# Designing a nanobody against a bacterial cyclodeaminase/cyclohydrolase domain-containing protein

Target sequence: MVNVLPMARKIIETANDLATTGRTGASTGEVIAAAFVLDRMDFIPDGYSVVEAWDRIDDLQEIVRKIRSEYDDLVVPW

Starting nanobody, numbered sequentially along the chain: DVQLQASGGGSVQAGGSLRLSCVASQNVSSFDFIGWYRQVPGSQRERVALIYSDKTSYAGSVEGRFTISRDNAKNSIYLQMNNLKPEDSAVYYCRAVSDGTYWGQGTQVTVSS

Predicted complex (target, then binder):
């Protein structure tokens, strides 16, 4: 099965916008998830440590892992 | 169910050009990600070009030589390949991503020196 969850697509798009423009209209949780997808902790919003940010997105943690393992090729830049 | 039909491959001499096409069975404007990949036997499939949110990204080895595009009216995805090199020889696959990920069947590109 090659199903791509809507939230995974949203997180990938958020990550790509951040990596290319430094900006996004996405929610705080989506921005944090995207930061972990990119391994770019500088995109984590002010006031969060890395551990606090990861805990903040407990509902998205598995999606982040799935993106990094299965959809890394959709994350830019290449 | 989305189907992608790739075509346009062939044999050319180094320095030549080819245009790959990929026709989708549904509206290409509905895809979130559209891309081209290539694979040499015995190696992993590698990224070539991607469209997302009307932006493009290219592998460094093809940037400036290859152009990805789409034509919504023809439900088609293209890869214009210029100044081809023997290192570009591979099977090229189109890909589309929406509620699922879909692959074309591949089209062979062979560049001789």
């Amino acid at each position: 099965m090659v199903n791509v969850l809507p939230m995974a697509r949203k997180i990938i798009e958020t990550a790509n916008d951040l990596a290319t423009t430094g900006r996004t209209g996405a929610s705080t949780g989506e921005v944090i998830a995207a930061a972990f997808v990119l391994d770019r902790m500088d995109f984590i919003p002010d006031g969060y440590s890395v551990v606090e940010a990861w805990d903040r997105i407990d509902d998205l943690q598995e999606i982040v892992r799935k993106i990094r393992s299965e959809y890394d090729d959709l994350v830019v830049p290449w | 169910d989305v189907q992608l039909q790739a075509s346009g491959g062939g044999s050319v001499q180094a320095g030549g050009s080819l245009r790959l096409s990929c026709v989708a069975s549904q509206n290409v404007s509905s895809f979130d990600f559209i891309g081209w990949y290539r694979q040499v036997p015995g190696s992993q499939r590698e990224r070539v070009a991607l469209i997302y949110s009307d932006k493009t990204s290219y592998a460094g080895s093809v940037e400036g030589r290859f152009t990805i595009s789409r034509d919504n009216a023809k439900n088609s995805i293209y890869l214009q390949m210029n100044n081809l090199k023997p290192e570009d020889s591979a099977v090229y696959y189109c890909r589309a991503v929406s509620d699922g990920t879909y692959w074309g069947q591949g089209t062979q590109v062979t560049v001789s020196s």

All structures and binding effects here are model predictions, and experiments might show something different.

## A59M

Variant A59M is predicted to bind about as well as the starting design, which remains the current lead. A59, in CDR2, only grazes the target's W78. The methionine variant has no reliable modelled pose, so whether its longer side chain reaches the tryptophan is unknown.

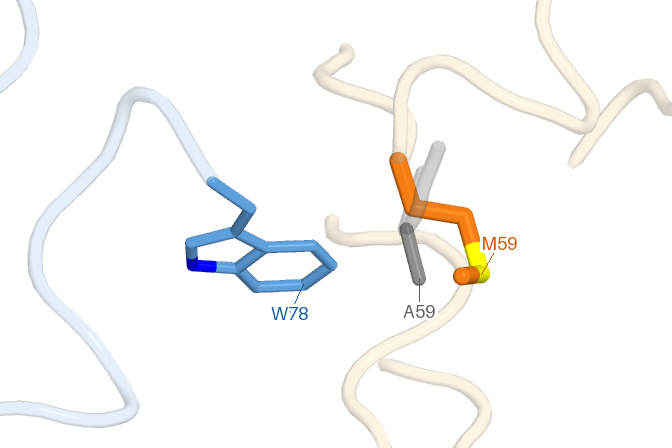
A59M beside target W78, with the old side chain in gray, the new one in orange and target residues in blue. Here and below, any dashes link polar atoms that lie close in one sampled model; the text goes by what most predictions agree on, which may be fewer bonds.

## S57V

Swapping in S57V is expected to strengthen binding, and this variant becomes the current lead. In CDR2, S57 rests against the target's V76, whereas valine reaches both V76 and W78. A branched hydrocarbon probably suits these nonpolar neighbors better than a small hydroxyl does. The binder's framework residues Y37 and R47 also shift to form hydrogen bonds with the target's backbone.

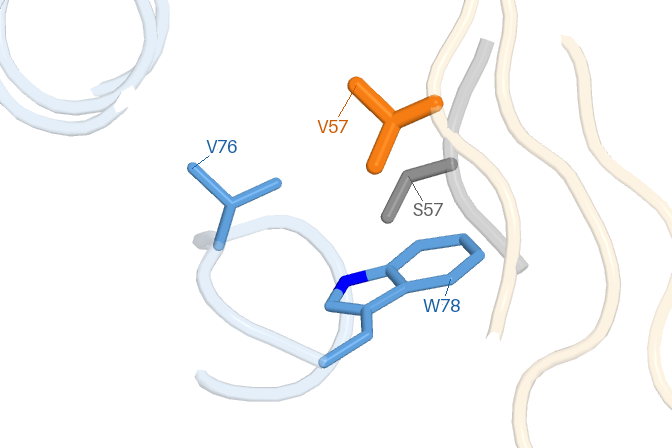
S57V with target V76 and W78.

## D32N/R95K

Against the current lead, D32N/R95K is judged to have better predicted binding, and both mutations are carried forward. In CDR1, D32 forms a salt bridge with the target's R9, which neutral asparagine replaces with a hydrogen bond. In CDR3, lysine keeps the salt bridge from position 95 to target D73 but gives up arginine's contact with L74. The binder's V97 also gains contact with target L5. Neither mutation is tested alone, so the credit belongs to the pair.

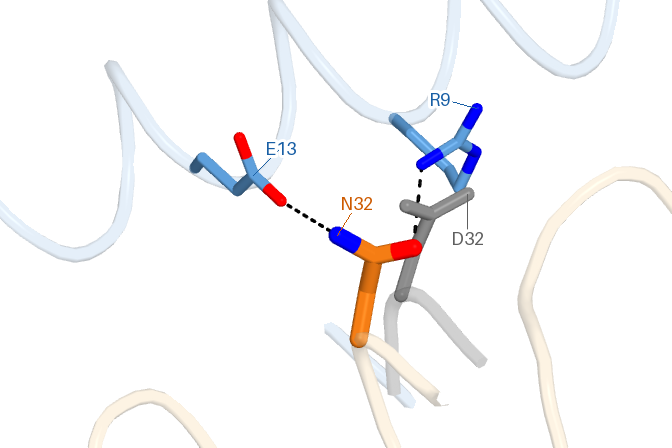
D32N with target R9 and E13.

## N32D/I34L/V57S/K95R

In the N32D/I34L/V57S/K95R variant, the modelled association with the target is weaker than in the current lead. This is the starting sequence plus I34L, a CDR1 change with no steady target contact before or after. The salt bridge to target R9 returns and CDR3 gains backbone hydrogen bonds, but position 57 loses target W78 and V97 loses target L5. Undoing the earlier gains plausibly explains the decline.

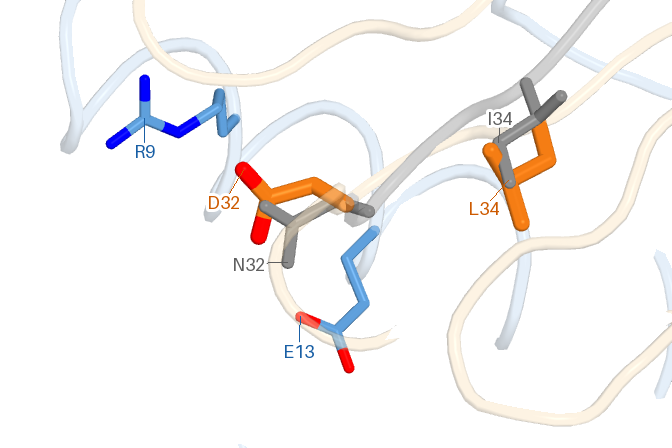
N32D and I34L, with target R9 and E13.

## S98R/T101F

Variant S98R/T101F behaves as a poorer binder in the prediction and is set aside. CDR3 position 98 keeps its hydrogen bond to the target's R9, which comes from the backbone. F101 lies against target Y71, which threonine only brushes. The contacts do not explain the decline, though an arginine near R9 could bring charge repulsion.

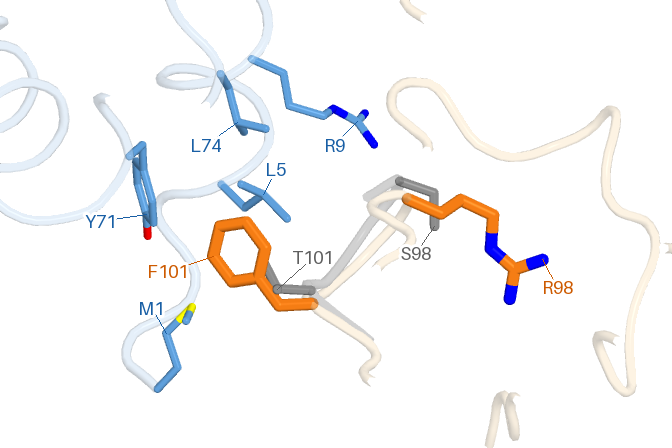
T101F and S98R, with target M1, L5, R9, Y71 and L74.

## Y52K/D99M

Introducing Y52K/D99M is predicted to weaken binding greatly. In the current lead, the CDR2 ring of Y52 lies against the target's N16, while D99 in CDR3 makes only glancing contacts. The variant cannot be placed with confidence. Trading a flat ring for a flexible, charged chain may be costly, but the pair also removes a negative charge near target R9.

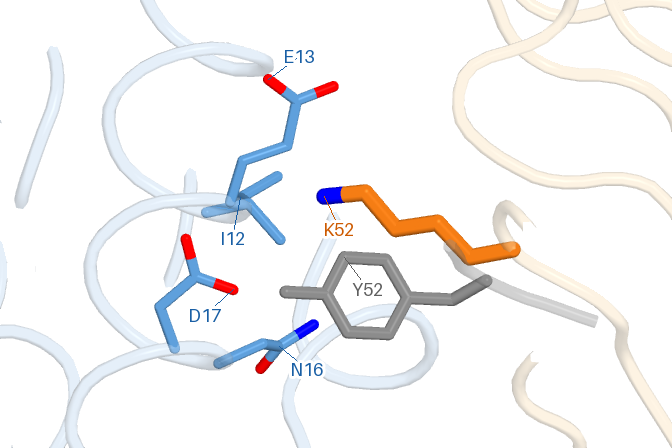
Y52K, laid onto the earlier design's pose, with target I12, E13, N16 and D17.

## V57F/Y58F/V97I/S98T

Compared with the current lead, V57F/Y58F/V97I/S98T has far worse predicted binding. It enlarges two valines already in contact: V57, against the target's V76 and W78, and V97, against its L5, R9 and L74. Y58 in CDR2 loses its hydroxyl, and S98 gains a methyl group. Crowding is possible, but without a dependable pose the cause stays open.

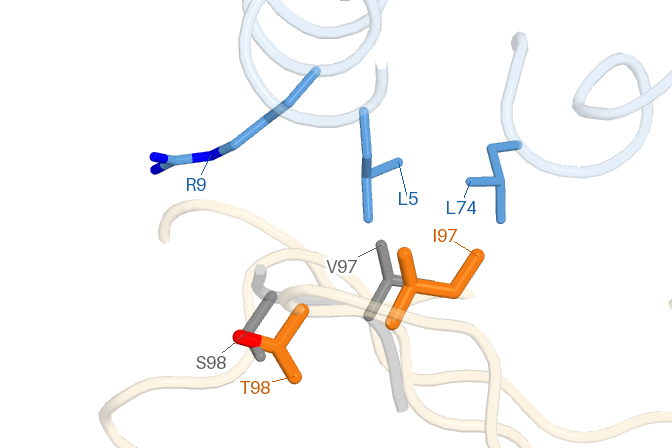
V97I and S98T, with target L5, R9 and L74.

## L50N

With L50N, the computed association is far weaker than in the current lead. L50, in CDR2, nestles against the target's L74 and W78, and the asparagine variant yields no trustworthy pose. Asparagine is close to leucine in size, but its amide needs hydrogen bond partners. Burying it against these hydrophobic side chains would probably cost more than it returns.

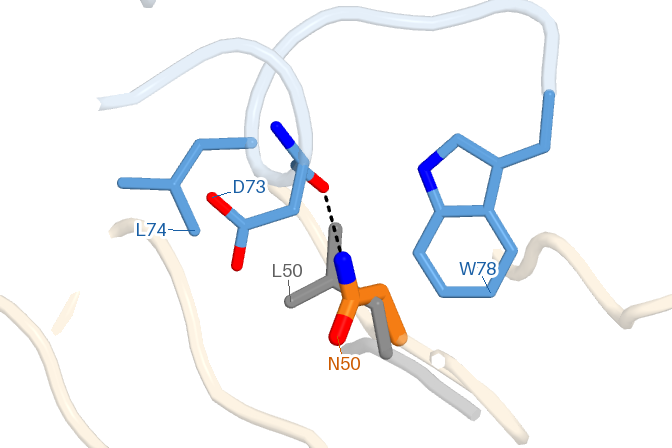
L50N with target D73, L74 and W78.

## V97A

Variant V97A is modelled as a compromised binder, so valine stays. V97 contacts the target's L5, R9 and L74, while alanine scarcely reaches L74. The neighboring S98 also loses its backbone hydrogen bond to target R9. This single mutation suggests that valine's bulk both fills space and holds CDR3 in position in this design.

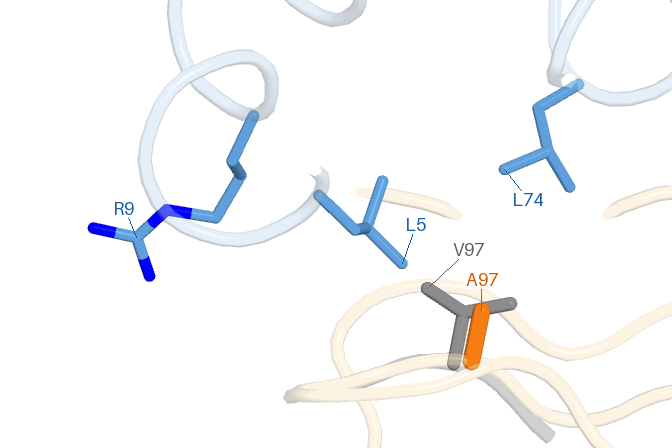
V97A with target L5, R9 and L74.

## N32D/K95R/S98A/D99E

Swapping in N32D/K95R/S98A/D99E is expected to leave a weaker binder. D32 restores the salt bridge to the target's R9, and R95 regains target L74. A98 keeps its backbone hydrogen bond to R9, and E99 adds one to target V4, but the binder's V97 loses target L5. Once again, a variant that restores D32 and R95 falls behind despite its added polar contacts.

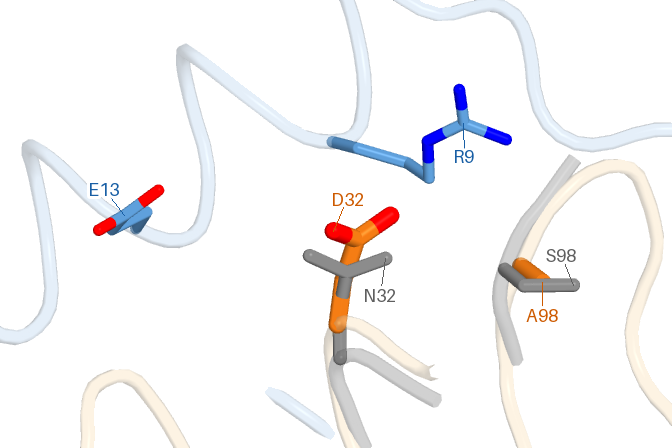
N32D and S98A, with target R9 and E13.

## Y52I/V57F/D99T/G100W

The Y52I/V57F/D99T/G100W variant is judged worse than the current lead in predicted binding. I52 largely loses tyrosine's contact with the target's N16, and F57 exchanges target W78 for T20. In CDR3, T99 and W100 gain contacts near the target's N-terminus. Meanwhile, the binder's L50 and V97 both lose target L74. New contacts at the rim apparently do not repay looser packing at the center.

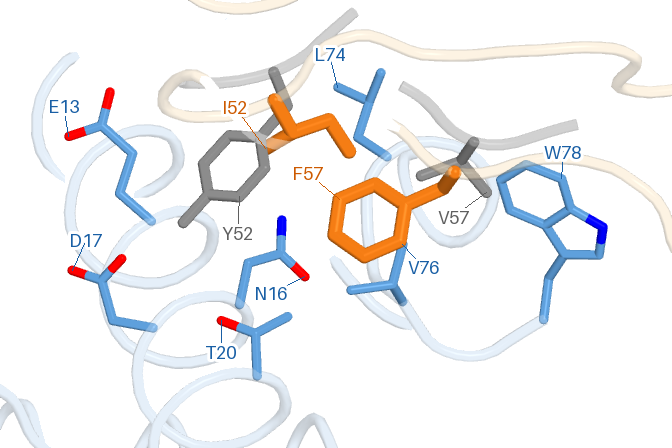
V57F and Y52I, with target E13, N16, D17, T20, L74, V76 and W78.

## L50M

In the L50M variant, predicted binding is stronger, making it the current lead. Methionine touches the same target residues as leucine, L74 and W78, so new partners do not explain the gain. Its unbranched, flexible chain may fit between them more closely, and sulfur often interacts favorably with aromatic rings.

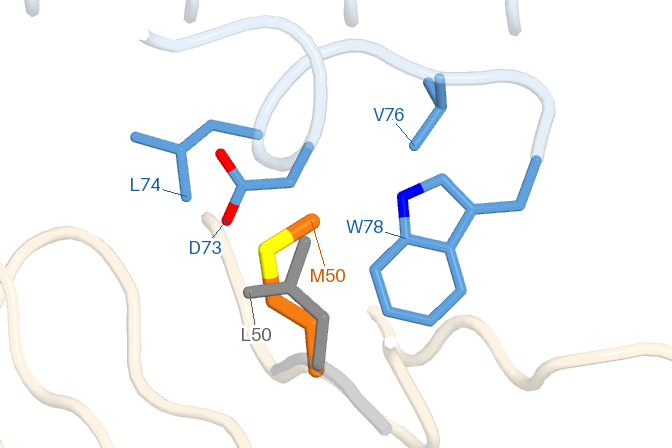
L50M with target D73, L74, V76 and W78.

## N32Q/F33I/A59I/S98D

Variant N32Q/F33I/A59I/S98D behaves as a much poorer binder in the model. In the current lead, N32 hydrogen bonds to the target's R9 and E13, and the longer glutamine loses those bonds. F33, also in CDR1, spans target R9, I12 and L74, but isoleucine keeps only L74. I59 and D98 leave their contacts unchanged. The weakened CDR1 packing is a plausible cause, though no mutation is isolated.

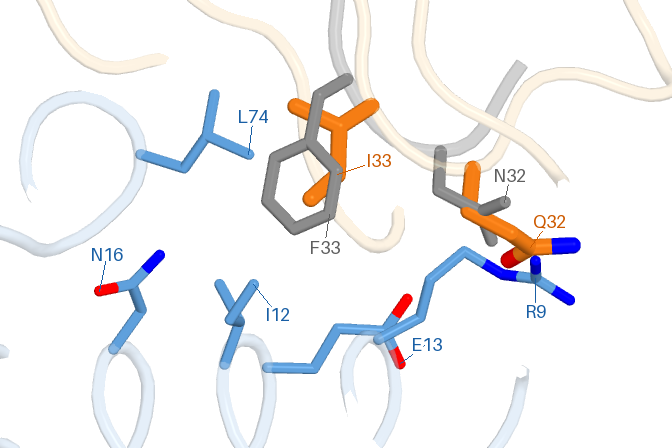
F33I and N32Q, with target R9, I12, E13, N16 and L74.

## S30R/N32Y/I34M/S98Y

Introducing S30R/N32Y/I34M/S98Y is predicted to strengthen binding, and all four mutations enter the current lead. Y32 gives up asparagine's hydrogen bonds and lays its ring against the target's L5, P6 and R9. Y98 loses the backbone bond to R9, and CDR1 positions 30 and 34 still make no steady target contact. Elsewhere, the binder's Y52 gains contact with target E13 and a hydrogen bond to N16, while V97 loosens from L74. Broader aromatic packing may be responsible, but the gain belongs to the set.

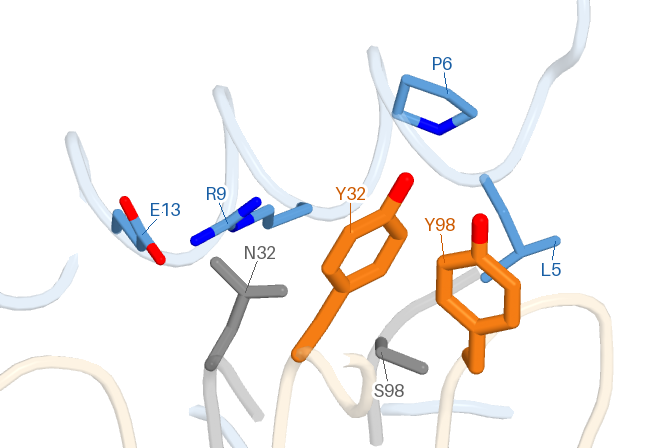
N32Y and S98Y, with target L5, P6, R9 and E13.

## Y32F/F33W/Y58F/V97I

Set against the current lead, Y32F/F33W/Y58F/V97I has far worse computed binding. F32 leaves the target's L5 and P6 for much of the surface that F33 occupied, and the bulkier W33 retains only target L74. F58 stays peripheral, and I97 gains packing on target Y71 and L74. The binder's Y52 and S53 both lose target E13. Swapping one aromatic for another looks conservative, yet here CDR1 appears to be displaced.

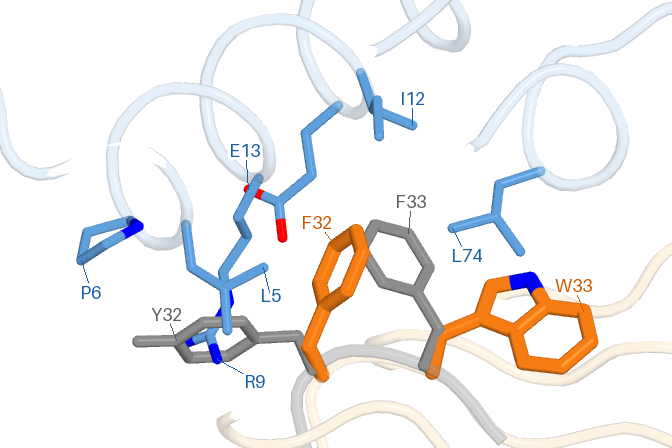
Y32F and F33W, with target L5, P6, R9, I12, E13 and L74.

## Y32T/F33I/Y58K/V97I

With Y32T/F33I/Y58K/V97I, the modelled association is far weaker than in the current lead. T32 loses the target's L5 and P6 and hardly reaches R9. I33 keeps phenylalanine's partners this time, I97 gains packing, and K58 remains at the edge. The binder's Y52 and S53 lose their hydrogen bonds to target N16 and E13. Those losses and the missing ring at 32 may outweigh the new contacts.

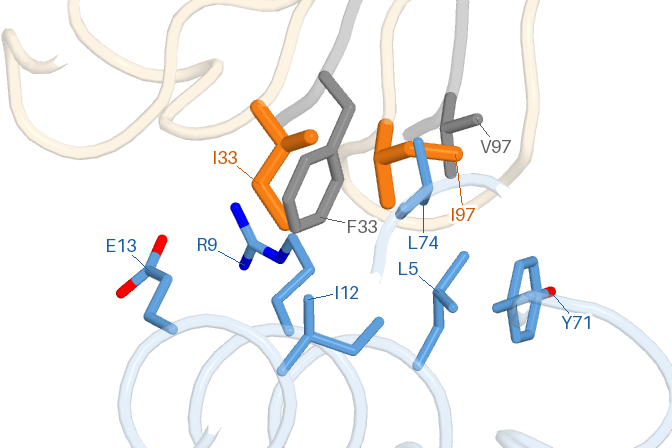
F33I and V97I, with target L5, R9, I12, E13, Y71 and L74.

## M50V

Variant M50V is predicted to be a severely compromised binder and has no reliable pose. Valine is nonpolar but short and branched next to the backbone, so it probably cannot reach the target's L74 and W78 as methionine and leucine do. Taken with L50N, this suggests that position 50 needs both length and hydrophobicity.

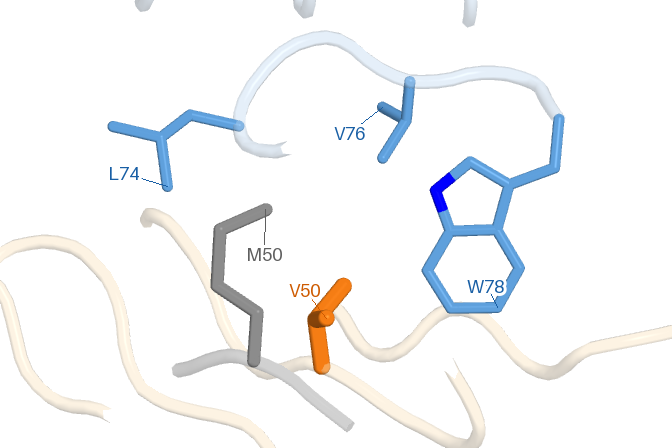
M50V with target L74, V76 and W78.

## A59Y

Swapping in A59Y is expected to weaken binding, so alanine stays. Tyrosine lies against the target's W78, which alanine only skims, and no other contact changes. The contacts therefore do not explain the result: reaching a tryptophan is no guarantee of a predicted gain.

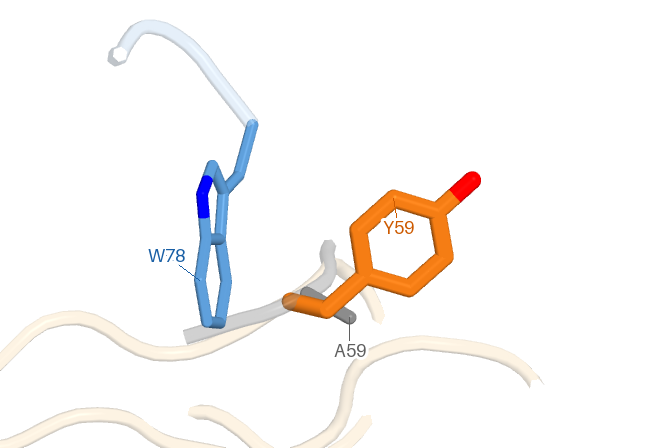
A59Y beside target W78.

## What the predictions favor

The best design carries S30R/D32Y/I34M/L50M/S57V/R95K/S98Y. Its predicted binding is far better than that of the starting nanobody, and its interface is modelled with moderate confidence.

Final sequence: DVQLQASGGGSVQAGGSLRLSCVASQNVSRFYFMGWYRQVPGSQRERVAMIYSDKTVYAGSVEGRFTISRDNAKNSIYLQMNNLKPEDSAVYYCKAVYDGTYWGQGTQVTVSS

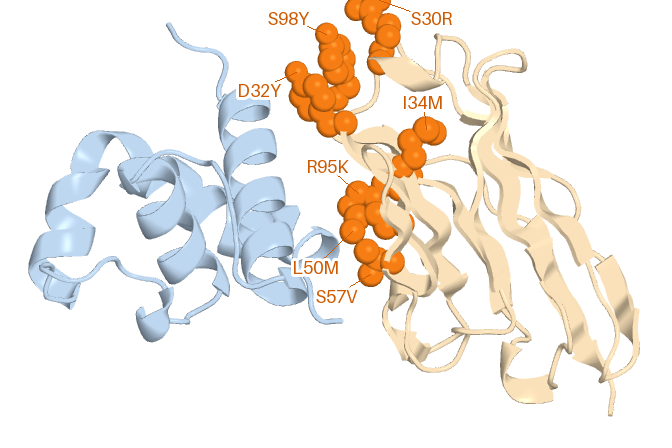
The final complex, with the target in pale blue, the binder in pale orange and side chains that differ from the start as orange spheres.

The predictions favor well-fitted nonpolar side chains against the target's L74, V76 and W78. Single mutations give the clearest evidence: methionine is preferred at binder position 50, with leucine next, and valine beats serine at 57. Valine also beats alanine at 97, although it makes only light contact in the final design.

Along the target's first helix, the favored arrangement has binder Y32 against L5, P6 and R9, F33 against R9, I12 and L74, and Y52 against E13 and N16. These preferences are less certain because they come from combined mutations. Polar contacts complete the interface, with binder Y37 and S53 hydrogen bonding to target D73 and E13, and K55 and K95 forming salt bridges with target D17 and D73. Binder R47 lies against target D73 and W78. Of these residues, only position 95 is varied.

The predictions discourage a polar or short side chain at 50, alanine at 97 and tyrosine at 59. Every combination that replaces F33 or Y52, or introduces F57 or I97, also fares worse. A salt bridge to target R9 appears dispensable, and extra contacts at the rim are no substitute for a close fit at the center.